The starting design is a helical minibinder of 75 residues that lays its second and third helices against phosphoglycolate phosphatase from Lampropedia cohaerens. All structures and binding effects described here are predicted by computation, and none has been measured.

Target sequence: MARTRTYSMIVFDLDGTLIDSWPGLWLAIEQDLAVQQGELDLDMLRHGLSMGIASVCQLAVSQAGLTGDAAAQAGARIAQGYARTGWQVAHPYEGAGHMLQVLHEHGFALGLCTNRSRLTTDALLESLGWQGFFSASVCLDEGMAPKPAPAPLLAVIDRLGGAASALFVGDSHIDAACAAAAGVDFAAHLNGYHNHPSELEPQVFGFARHTELAQWLGVRPPVTTETNHG

Starting binder sequence: MSRRERRREEVLRELLEAFYRFLQGGVSYEAFLDFENALFEVLVANPDDPEIQDFFNRLYFVAYRLYRRRERRER

In silico complex, binder last:
């Protein structure tokens, strides 16, 4: 059953929520370390995306047996390689862009709250043509404690206008904890980077497909006005 | 021992204390998430020290495997 609209602001996490970042990140890891999927604990690396791209790169080089300065240099090199080209193979989740467009057209104020750096976030949004959807964003390198601390979420909400009902949409424990600490309702993307459903509590809604979120918010996705009869 | 080395030892002790709390929590999923958050805060606060990063990665790897081993047994 669709929920009556009660929010005027929707803030999104990026990786695991709007973007399936793993394929692009794995490509960067594989190319730099010359490793194959069976040589690393891929479930742990995918889970670690909640801590951000840089953290996953460091976990990967550590699993490959590097330590000290060599590991730090390799991890940074992989993250830089991802920032240059890996995002070109990262994919929006099916329906995510359409959902953003529909919410934007229906007057929701949209924001981003991500543990990704400003540089790689802006590059990704530009490549997808999404920069116009978001009126505010906070990224990892902006001088405040990152998620799960509430400050970055509260900063996005303030930049969006401050006095209205907000929803935070994410896919990990870090997102759920951030929303709880900020006193903001949380909606969970069920196919993101988590190992257990309890990671996404407390939540007000869980969704597998992004069109479900738009429908739950009381907004019908645009469809063609004509159907082909076959 | 240099000031940087004293700082590092204090951080490493904090990481070990967080890991000990995880073990005391019975290596449960909830204990693992609390540990993960504590480690992430330390990592963000200490971005320039590769020994802290190495130690973080090792503790994370061990904790993740302990939690997943227990989770699989309980299924």
């Amino acid at each position: 059953m669709a929920r009556t609209r009660t929010y005027s602001m929707i803030v999104f996490d990026l990786d695991g929520t709007l973007i399936d970042s793993w394929p692009g990140l794995w490509l960067a890891i594989e190319q730099d370390l010359a490793v194959q999927q069976g040589e690393l604990d891929l479930d742990m690396l995918r889970h670690g995306l909640s801590m951000g791209i840089a953290s996953v790169c460091q976990l990967a080089v550590s699993q490959a047996g590097l330590t000290g300065d060599a590991a730090a240099q390799a991890g940074a090199r992989i993250a830089q390689g991802y920032a240059r080209t890996g995002w070109q193979v990262a994919h929006p989740y099916e329906g995510a862009g359409h959902m953003l467009q529909v919410l934007h057209e229906h007057g929701f104020a949209l924001g981003l709250c991500t543990n990704r750096s400003r540089l790689t976030t802006d590059a990704l949004l530009e490549s997808l043509g999404w920069q116009g959807f978001f009126s505010a964003s906070v990224c990892l390198d902006e001088g405040m404690a990152p998620k799960p601390a509430p400050a970055p979420l509260l900063a996005v909400i303030d930049r969006l206008g401050g006095a209205a009902s907000a929803l935070f949409v994410g896919d990990s424990h870090i997102d759920a904890a951030c929303a709880a600490a900020a006193g903001v309702d949380f909606a969970a993307h069920l196919n993101g980077y988590h190992n257990h459903p309890s990671e996404l509590e407390p939540q007000v809604f869980g969704f597998a497909r992004h069109t479900e979120l738009a429908q739950w918010l009381g907004v019908r996705p645009p469809v063609t006005t004509e159907t082909n009869h076959g | 021992m240099s000031r940087r080395e004293r700082r590092r030892e204090e951080v490493l002790r904090e990481l070990l204390e967080a890991f000990y709390r995880f073990l005391q929590g019975g290596v449960s999923y909830e204990a693992f998430l609390d540990f993960e958050n504590a480690l992430f805060e330390v990592l963000v606060a200490n971005p320039d020290d590769p020994e802290i990063q190495d130690f973080f990665n090792r503790l994370y790897f061990v904790a993740y495997r302990l939690y997943r081993r227990r989770e699989r047994r309980e299924r």

Along binder helix 2, Tyr29 rests on target Ser198 and Glu199, Phe32 and Glu36 meet target His47, and Leu33 lies against target His173. Asn37, Phe40 and Val44 follow, facing the target loop that holds Pro146 and Pro148. On helix 3, Phe56, Tyr60, Phe61 and Tyr64 cover a helical target surface that includes Met44 and Met51, while Pro50, Asp54 and Asn57 meet the target between Gln58 and Gly68.

The first mutant is Phe32→Tyr + Leu33→Asp + Tyr67→Val. Phe32 contacts target His47, Leu33 contacts target His173, and Tyr67 grazes target Asn195 and His196. Predicted binding is reduced, and the starting design remains the running best. The mutant cannot be placed reliably on the target. A carboxylate may be costly where leucine offered a nonpolar surface, but the three effects cannot be separated.

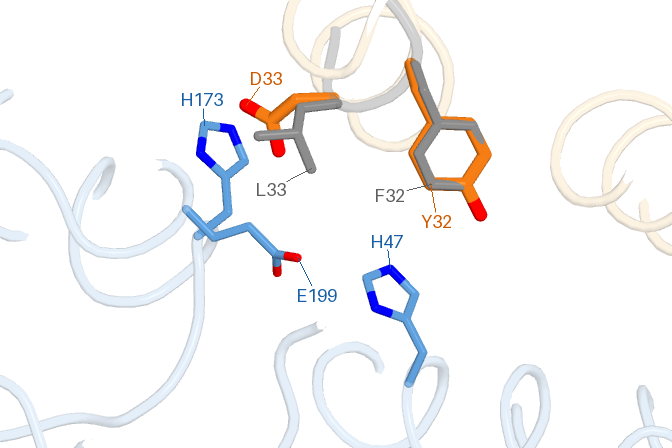
Leu33→Asp and Phe32→Tyr are laid onto the earlier pose near target His47, His173 and Glu199, with old side chains gray, new ones orange and target residues blue. Dashes in these pictures mark polar contacts in a single prediction; the text counts only contacts that most of the models share.

Glu41→Gln changes a helix 2 residue that has no consistent contact with the target. Predicted binding is improved, and this mutant becomes the running best. Gln41 brushes the target loop from Ala145 to Ala149, and binder Gln53 gains a contact with target Gln58. A neutral amide may sit more easily than a carboxylate beside this proline-rich loop, though such light contacts explain little.

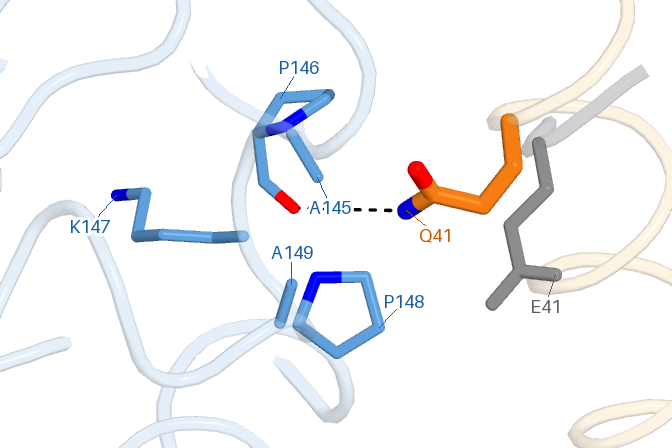
Glu41→Gln is shown beside target Ala145 through Ala149.

In Phe40→Lys + Tyr64→Leu + Glu71→Gln, both interface helices change. Phe40 sits among target Met51, Asn115 and Pro146. Tyr64 lies on target Met44 and His47 and hydrogen-bonds to Asn195, while Glu71 just reaches target His196. The combination is predicted to weaken binding greatly and yields no dependable pose. Burying a charge at position 40 and losing the tyrosine's hydrogen bond are both plausible causes.

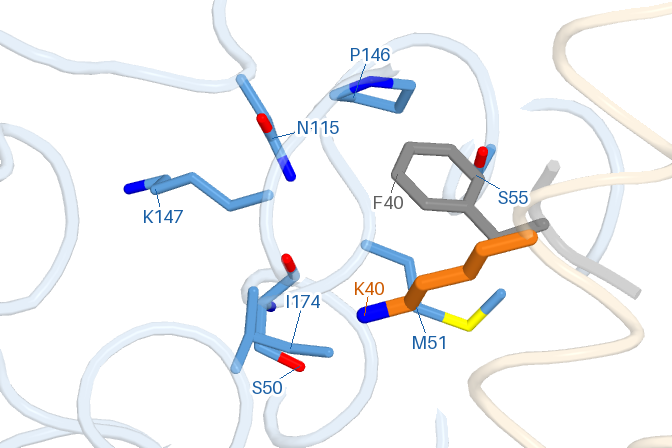
Phe40→Lys is shown among target Met51, Asn115, Pro146 and Ile174.

Next comes Tyr29→Arg + Tyr64→Val + Arg68→Ser. Tyr29 contacts target Ser198 and Glu199, hydrogen-bonding to the latter's backbone. Tyr64 spans target Met44, His47 and Asn195, and Arg68 skims target Asp43 and Asn195. Predicted binding is sharply reduced. The placement is uncertain, but removing two aromatic rings may loosen this end of the interface.

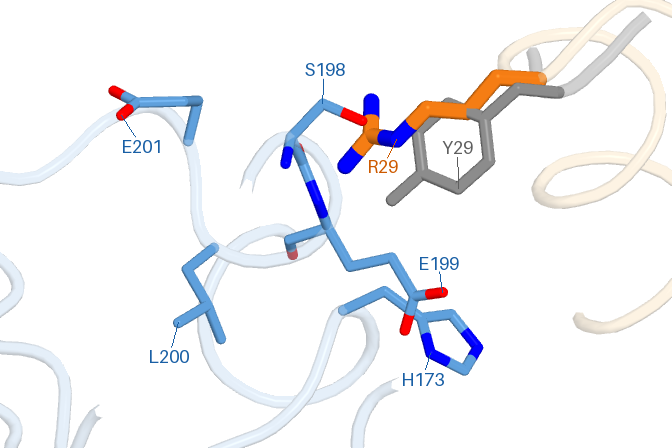
Tyr29→Arg is overlaid on the earlier pose near target His173, Ser198 and Glu199.

Glu36→Asp shortens a helix 2 side chain that hydrogen-bonds to target His47 and His173 and leans on Met51. This alone is predicted to weaken binding greatly, and no clear pose emerges. Since the charge is kept, reach is a likely issue: aspartate may be too short to bridge the histidines. It is also less favorable in a helix.

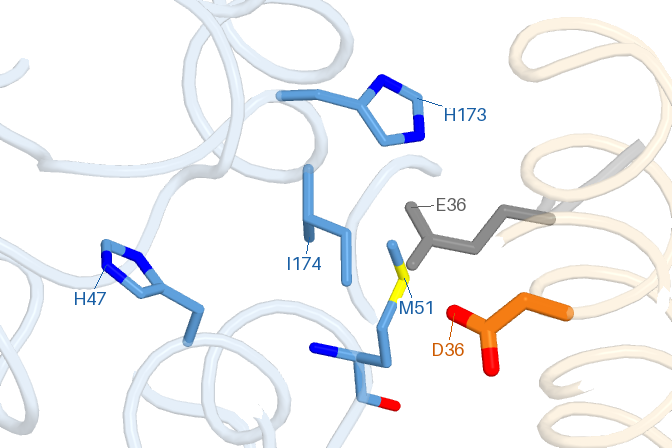
Glu36→Asp is shown with target His47, Met51 and His173.

Gln41→Leu puts a branched hydrocarbon where the amide brushes target Ala145 through Ala149. Predicted binding is reduced. The new contacts cannot be read reliably, but the result suggests that lacking a charge is not enough at this position.

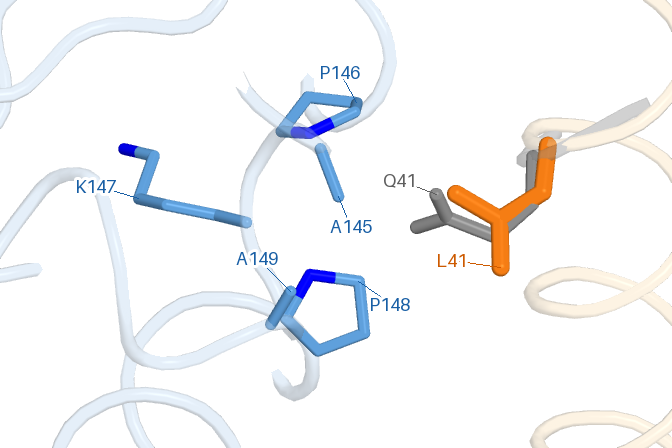
Gln41→Leu appears beside target Ala145 through Ala149.

Tyr29→Trp + Leu33→Phe + Phe56→Ile enlarges two side chains on helix 2 and shrinks one on helix 3. Tyr29 meets target Ser198 and Glu199, Leu33 meets target His173, and Phe56 meets target Met51. A large reduction in predicted binding follows, without a trustworthy pose. All three positions remain largely hydrophobic, so a mismatch of shape is a reasonable guess.

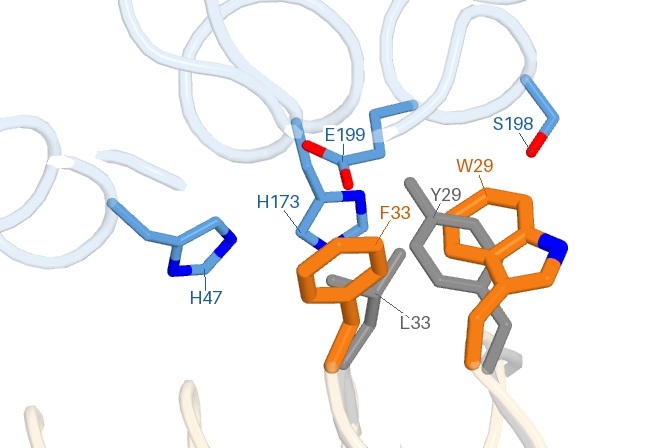
Tyr29→Trp and Leu33→Phe are shown with target His47, His173, Ser198 and Glu199.

Glu36→Lys reverses the charge on the residue bridging target His47 and His173. Predicted binding is greatly reduced, and the mutant's position is unresolved. The lysine side chain has length but cannot accept hydrogen bonds, which suggests that this site wants an acceptor or disfavors positive charge.

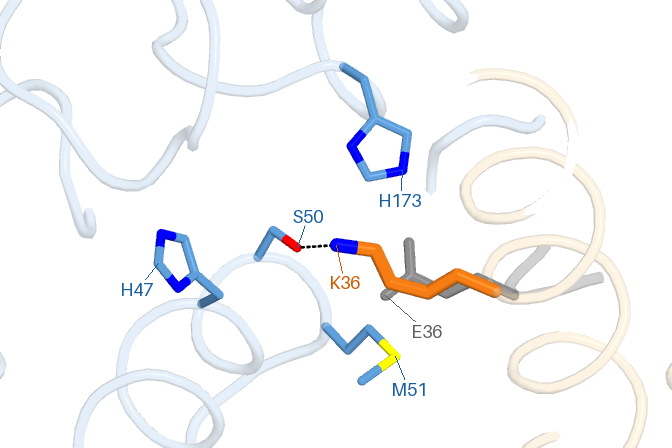
Glu36→Lys is drawn with target His47, Ser50, Met51 and His173.

Asn57→Thr + Tyr60→Phe + Tyr64→His runs along helix 3. Asn57 hydrogen-bonds to the backbone of target Gln58 and contacts Leu59 and Ser62. Tyr60 covers target Met44, Met51 and Leu59, and Tyr64 meets target Met44, His47 and Asn195. The set is predicted to weaken binding. With no reliable structure, the lost tyrosine hydroxyls and threonine's modest helix propensity remain only candidate explanations.

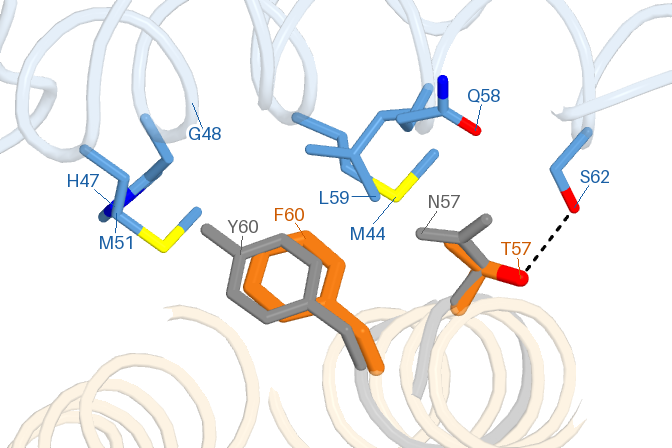
Tyr60→Phe and Asn57→Thr are shown against target Met44, Met51, Gln58, Leu59 and Ser62.

Gln41→Arg brings a long, positive side chain to the position bordering target Ala145 through Ala149. Predicted binding is reduced. Arg41 keeps only a glancing contact with target Pro148, and its charge may be unwelcome near target Lys147.

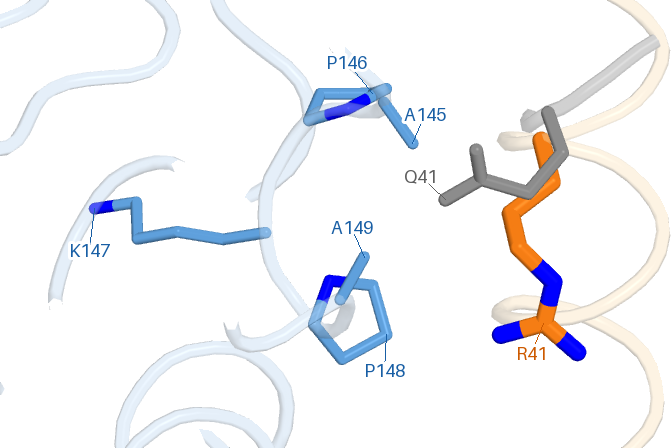
Gln41→Arg is shown near target Pro146, Lys147 and Pro148.

Gln41→Met replaces the amide skimming that same loop with a flexible, nonpolar side chain of similar length. It is predicted to weaken binding, so Gln41 stays. Met41 lightly touches target Ala145, Pro148 and Ala149. Glutamine's advantage over glutamate, leucine, arginine and methionine suggests that this rim position prefers a side chain that is both polar and neutral.

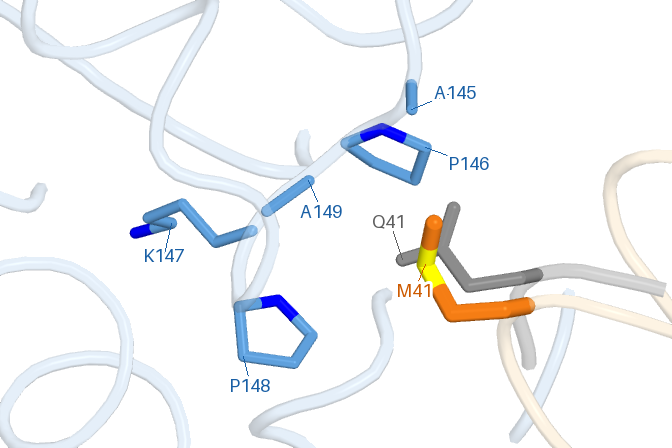
Gln41→Met is shown near target Ala145, Pro148 and Ala149.

Asn57→Ala removes the helix 3 amide that bonds to the backbone of target Gln58 and touches Leu59 and Ser62. Predicted binding is greatly improved, making this the running best. Ala57 contacts only target Leu59, but binder Phe56 now reaches that leucine too, and binder Gln41 settles against target Pro146. A small, helix-favoring residue probably lets its neighbors seat better, and the lost hydrogen bond may not have repaid the cost of taking the amide out of water.

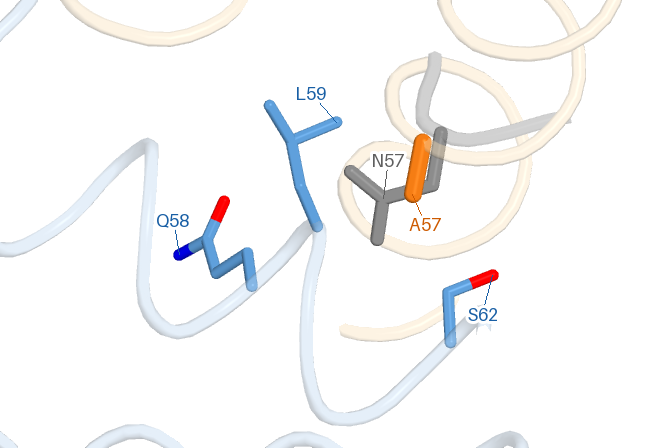
Asn57→Ala is shown with target Gln58, Leu59 and Ser62.

Phe32→Met alters a helix 2 residue that by now only grazes target His47. Predicted binding is strongly reduced, with no dependable pose. So faint a contact does not explain the loss. The ring may instead support the binder's own fold.

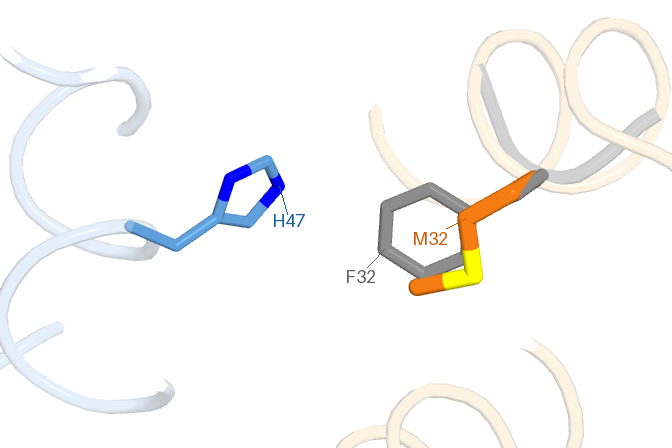
Phe32→Met appears next to target His47.

Val44→Phe enlarges a helix 2 residue resting on target Pro146. The substitution is predicted to weaken binding greatly. Phe44 reaches target Leu140, Met144, Ala145 and Pro146, while binder Gln41 loses its hold on Pro146. Touching more of the target does not help here, perhaps because the ring covers polar backbone groups without offering them a partner.

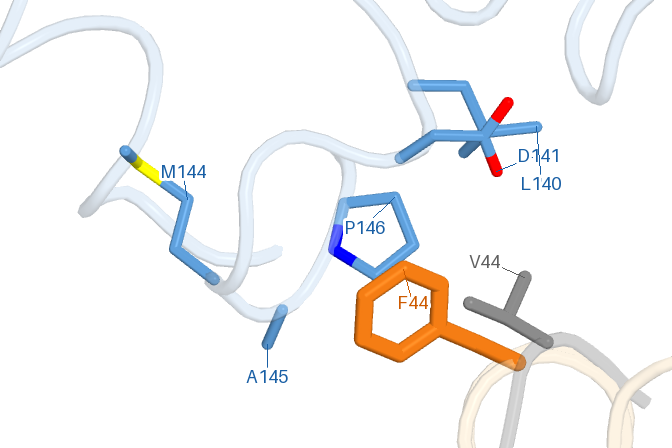
Val44→Phe is shown with target Leu140, Met144, Ala145 and Pro146.

Phe56→Met + Phe61→Met + Arg65→Pro lies wholly in helix 3. Phe56 contacts target Met51 and Leu59, Phe61 contacts target Met44 and Gln63, and Arg65 skims target Asp41. Predicted binding is much reduced. Met56 makes no lasting contact, Met61 adds target Ser62, and Pro65 meets target Met44. Elsewhere, binder Tyr29 gains target Ser198 and binder Gln41 loses target Pro146. Proline's disruption of the helix and the lost packing at position 56 are both likely contributors.

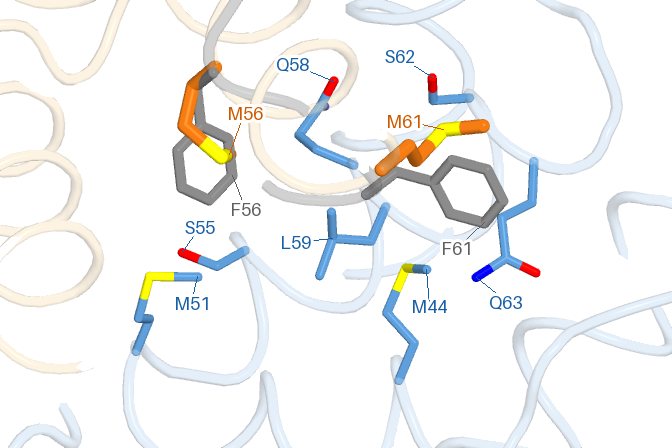
Phe61→Met and Phe56→Met are shown against target Met44, Met51, Leu59, Ser62 and Gln63.

Tyr29→Met + Gln53→Leu + Phe61→Ile is spread across the interface. Tyr29 currently touches target Glu199, Gln53 touches target Gln58, and Phe61 touches target Met44 and Gln63. Together they are predicted to strengthen binding, and all three enter the running best. The old partners are kept, while Met29 adds target Ser198, Leu53 adds target Ala72 and Ile61 adds target Ser62. Binder Leu33 also reaches target Glu199. These nonaromatic, hydrophobic side chains may follow the surface more closely, though none can be credited alone.

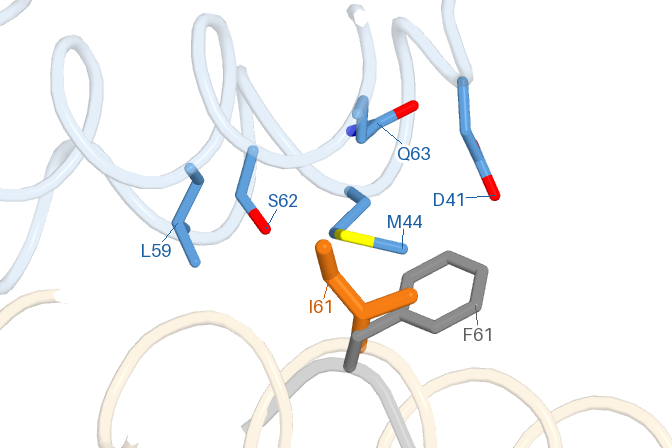
Phe61→Ile is shown with target Met44, Ser62 and Gln63.

In Ser28→Thr + Phe40→Val + Ile61→Ala, the serine is a loop residue with no regular target partner. Phe40 contacts target Met51, Asn115 and Pro146, and Ile61 contacts target Met44, Ser62 and Gln63. Predicted binding is essentially unchanged, and the substitutions are not kept. Val40 trades target Asn115 for Pro148 and Ile174, Ala61 retains only target Met44, and Thr28 stays unengaged. Binder Asn37 gains a hydrogen bond to target His173 and binder Phe56 reaches target Ser55, while binder Tyr60 loses a hydrogen bond to target His47. The gains and losses may cancel.

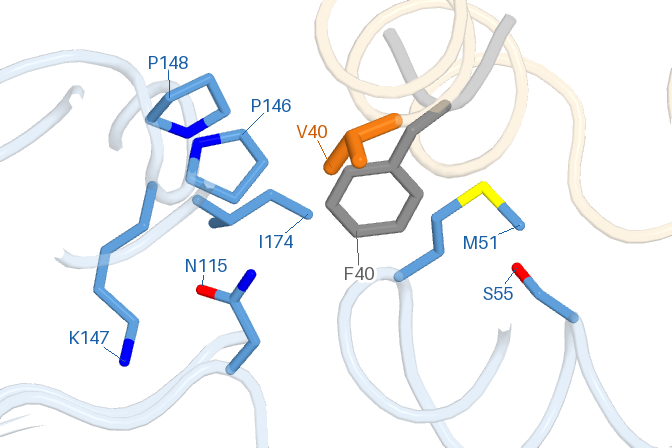
Phe40→Val is shown among target Met51, Asn115, Pro146, Pro148 and Ile174.

Glu36→Gln + Leu43→Phe + Val44→Tyr runs along helix 2. Glu36 bonds to target His47 and His173 and leans on Met51, Leu43 touches target Ser55, and Val44 touches target Pro146. Predicted binding is improved, and the mutant becomes the running best. Gln36 keeps target His47 and Met51, while binder Asn37 takes up a hydrogen bond to target His173 and binder Tyr60 loses its bond to target His47. Phe43 spreads over target Ala54, Ser55 and Gln58. Tyr44 lies against target Leu140 and Pro146 and hydrogen-bonds to the backbones of target Leu140 and Met144. Its hydroxyl may supply the partner that phenylalanine lacked, although its effect is not isolated.

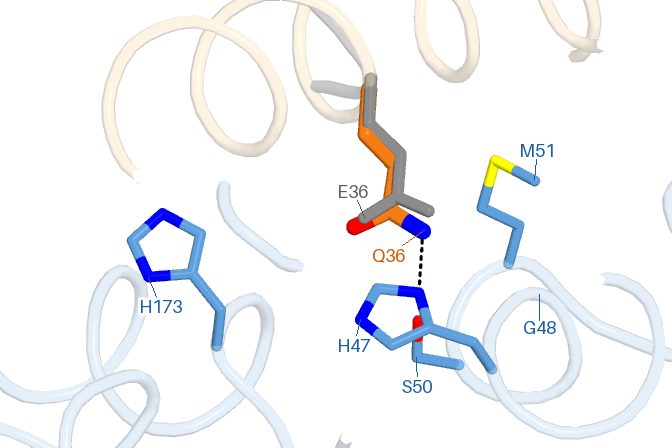
Glu36→Gln is shown with target His47, Met51 and His173.

That mutant is the best design overall, with a confidently modelled interface and predicted binding greatly improved over the start. It carries Tyr29→Met + Glu36→Gln + Glu41→Gln + Leu43→Phe + Val44→Tyr + Gln53→Leu + Asn57→Ala + Phe61→Ile.

Final binder sequence: MSRRERRREEVLRELLEAFYRFLQGGVSMEAFLDFQNALFQVFYANPDDPEILDFFARLYIVAYRLYRRRERRER

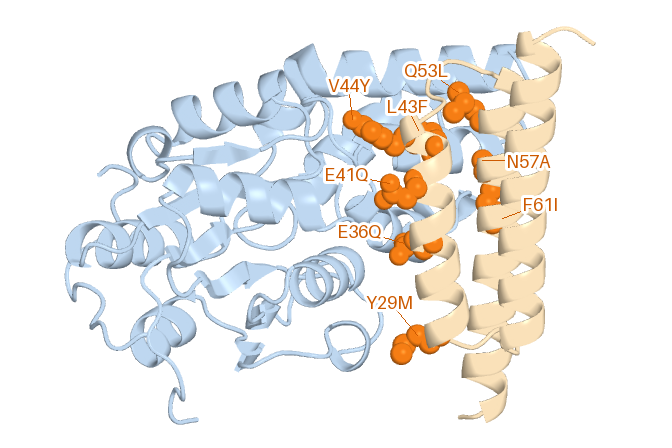
The final complex is shown with the target pale blue, the binder pale orange and the side chains that differ from the start as orange spheres.

Against this target, the predictions favor a hydrophobic center over target Met44, Met51 and Leu59, supplied by binder Phe40, Phe56, Tyr60, Ile61 and Tyr64, with a small residue at position 57. Alanine there is the clearest single gain. Smaller nonpolar residues at binder positions 40 and 61 are tolerated in one combination, whereas every mutant replacing Tyr64 fares worse, always alongside other substitutions. Around the center, binder Met29, Phe43 and Leu53 extend the packing, each supported only as part of a group.

The favored polar contacts are specific. Binder position 36 suits a hydrogen-bond acceptor long enough to reach target His47, either glutamate or glutamine. Facing the target loop around Pro146, the preference is for a neutral amide at binder position 41 and, apparently, a ring that can bond to the backbone at position 44. The predictions argue against aspartate or lysine at 36, charged or nonpolar residues at 41, phenylalanine at 44 and methionine in place of Phe32. Less directly, they also discourage charges at binder positions 33 and 40 and a proline within helix 3.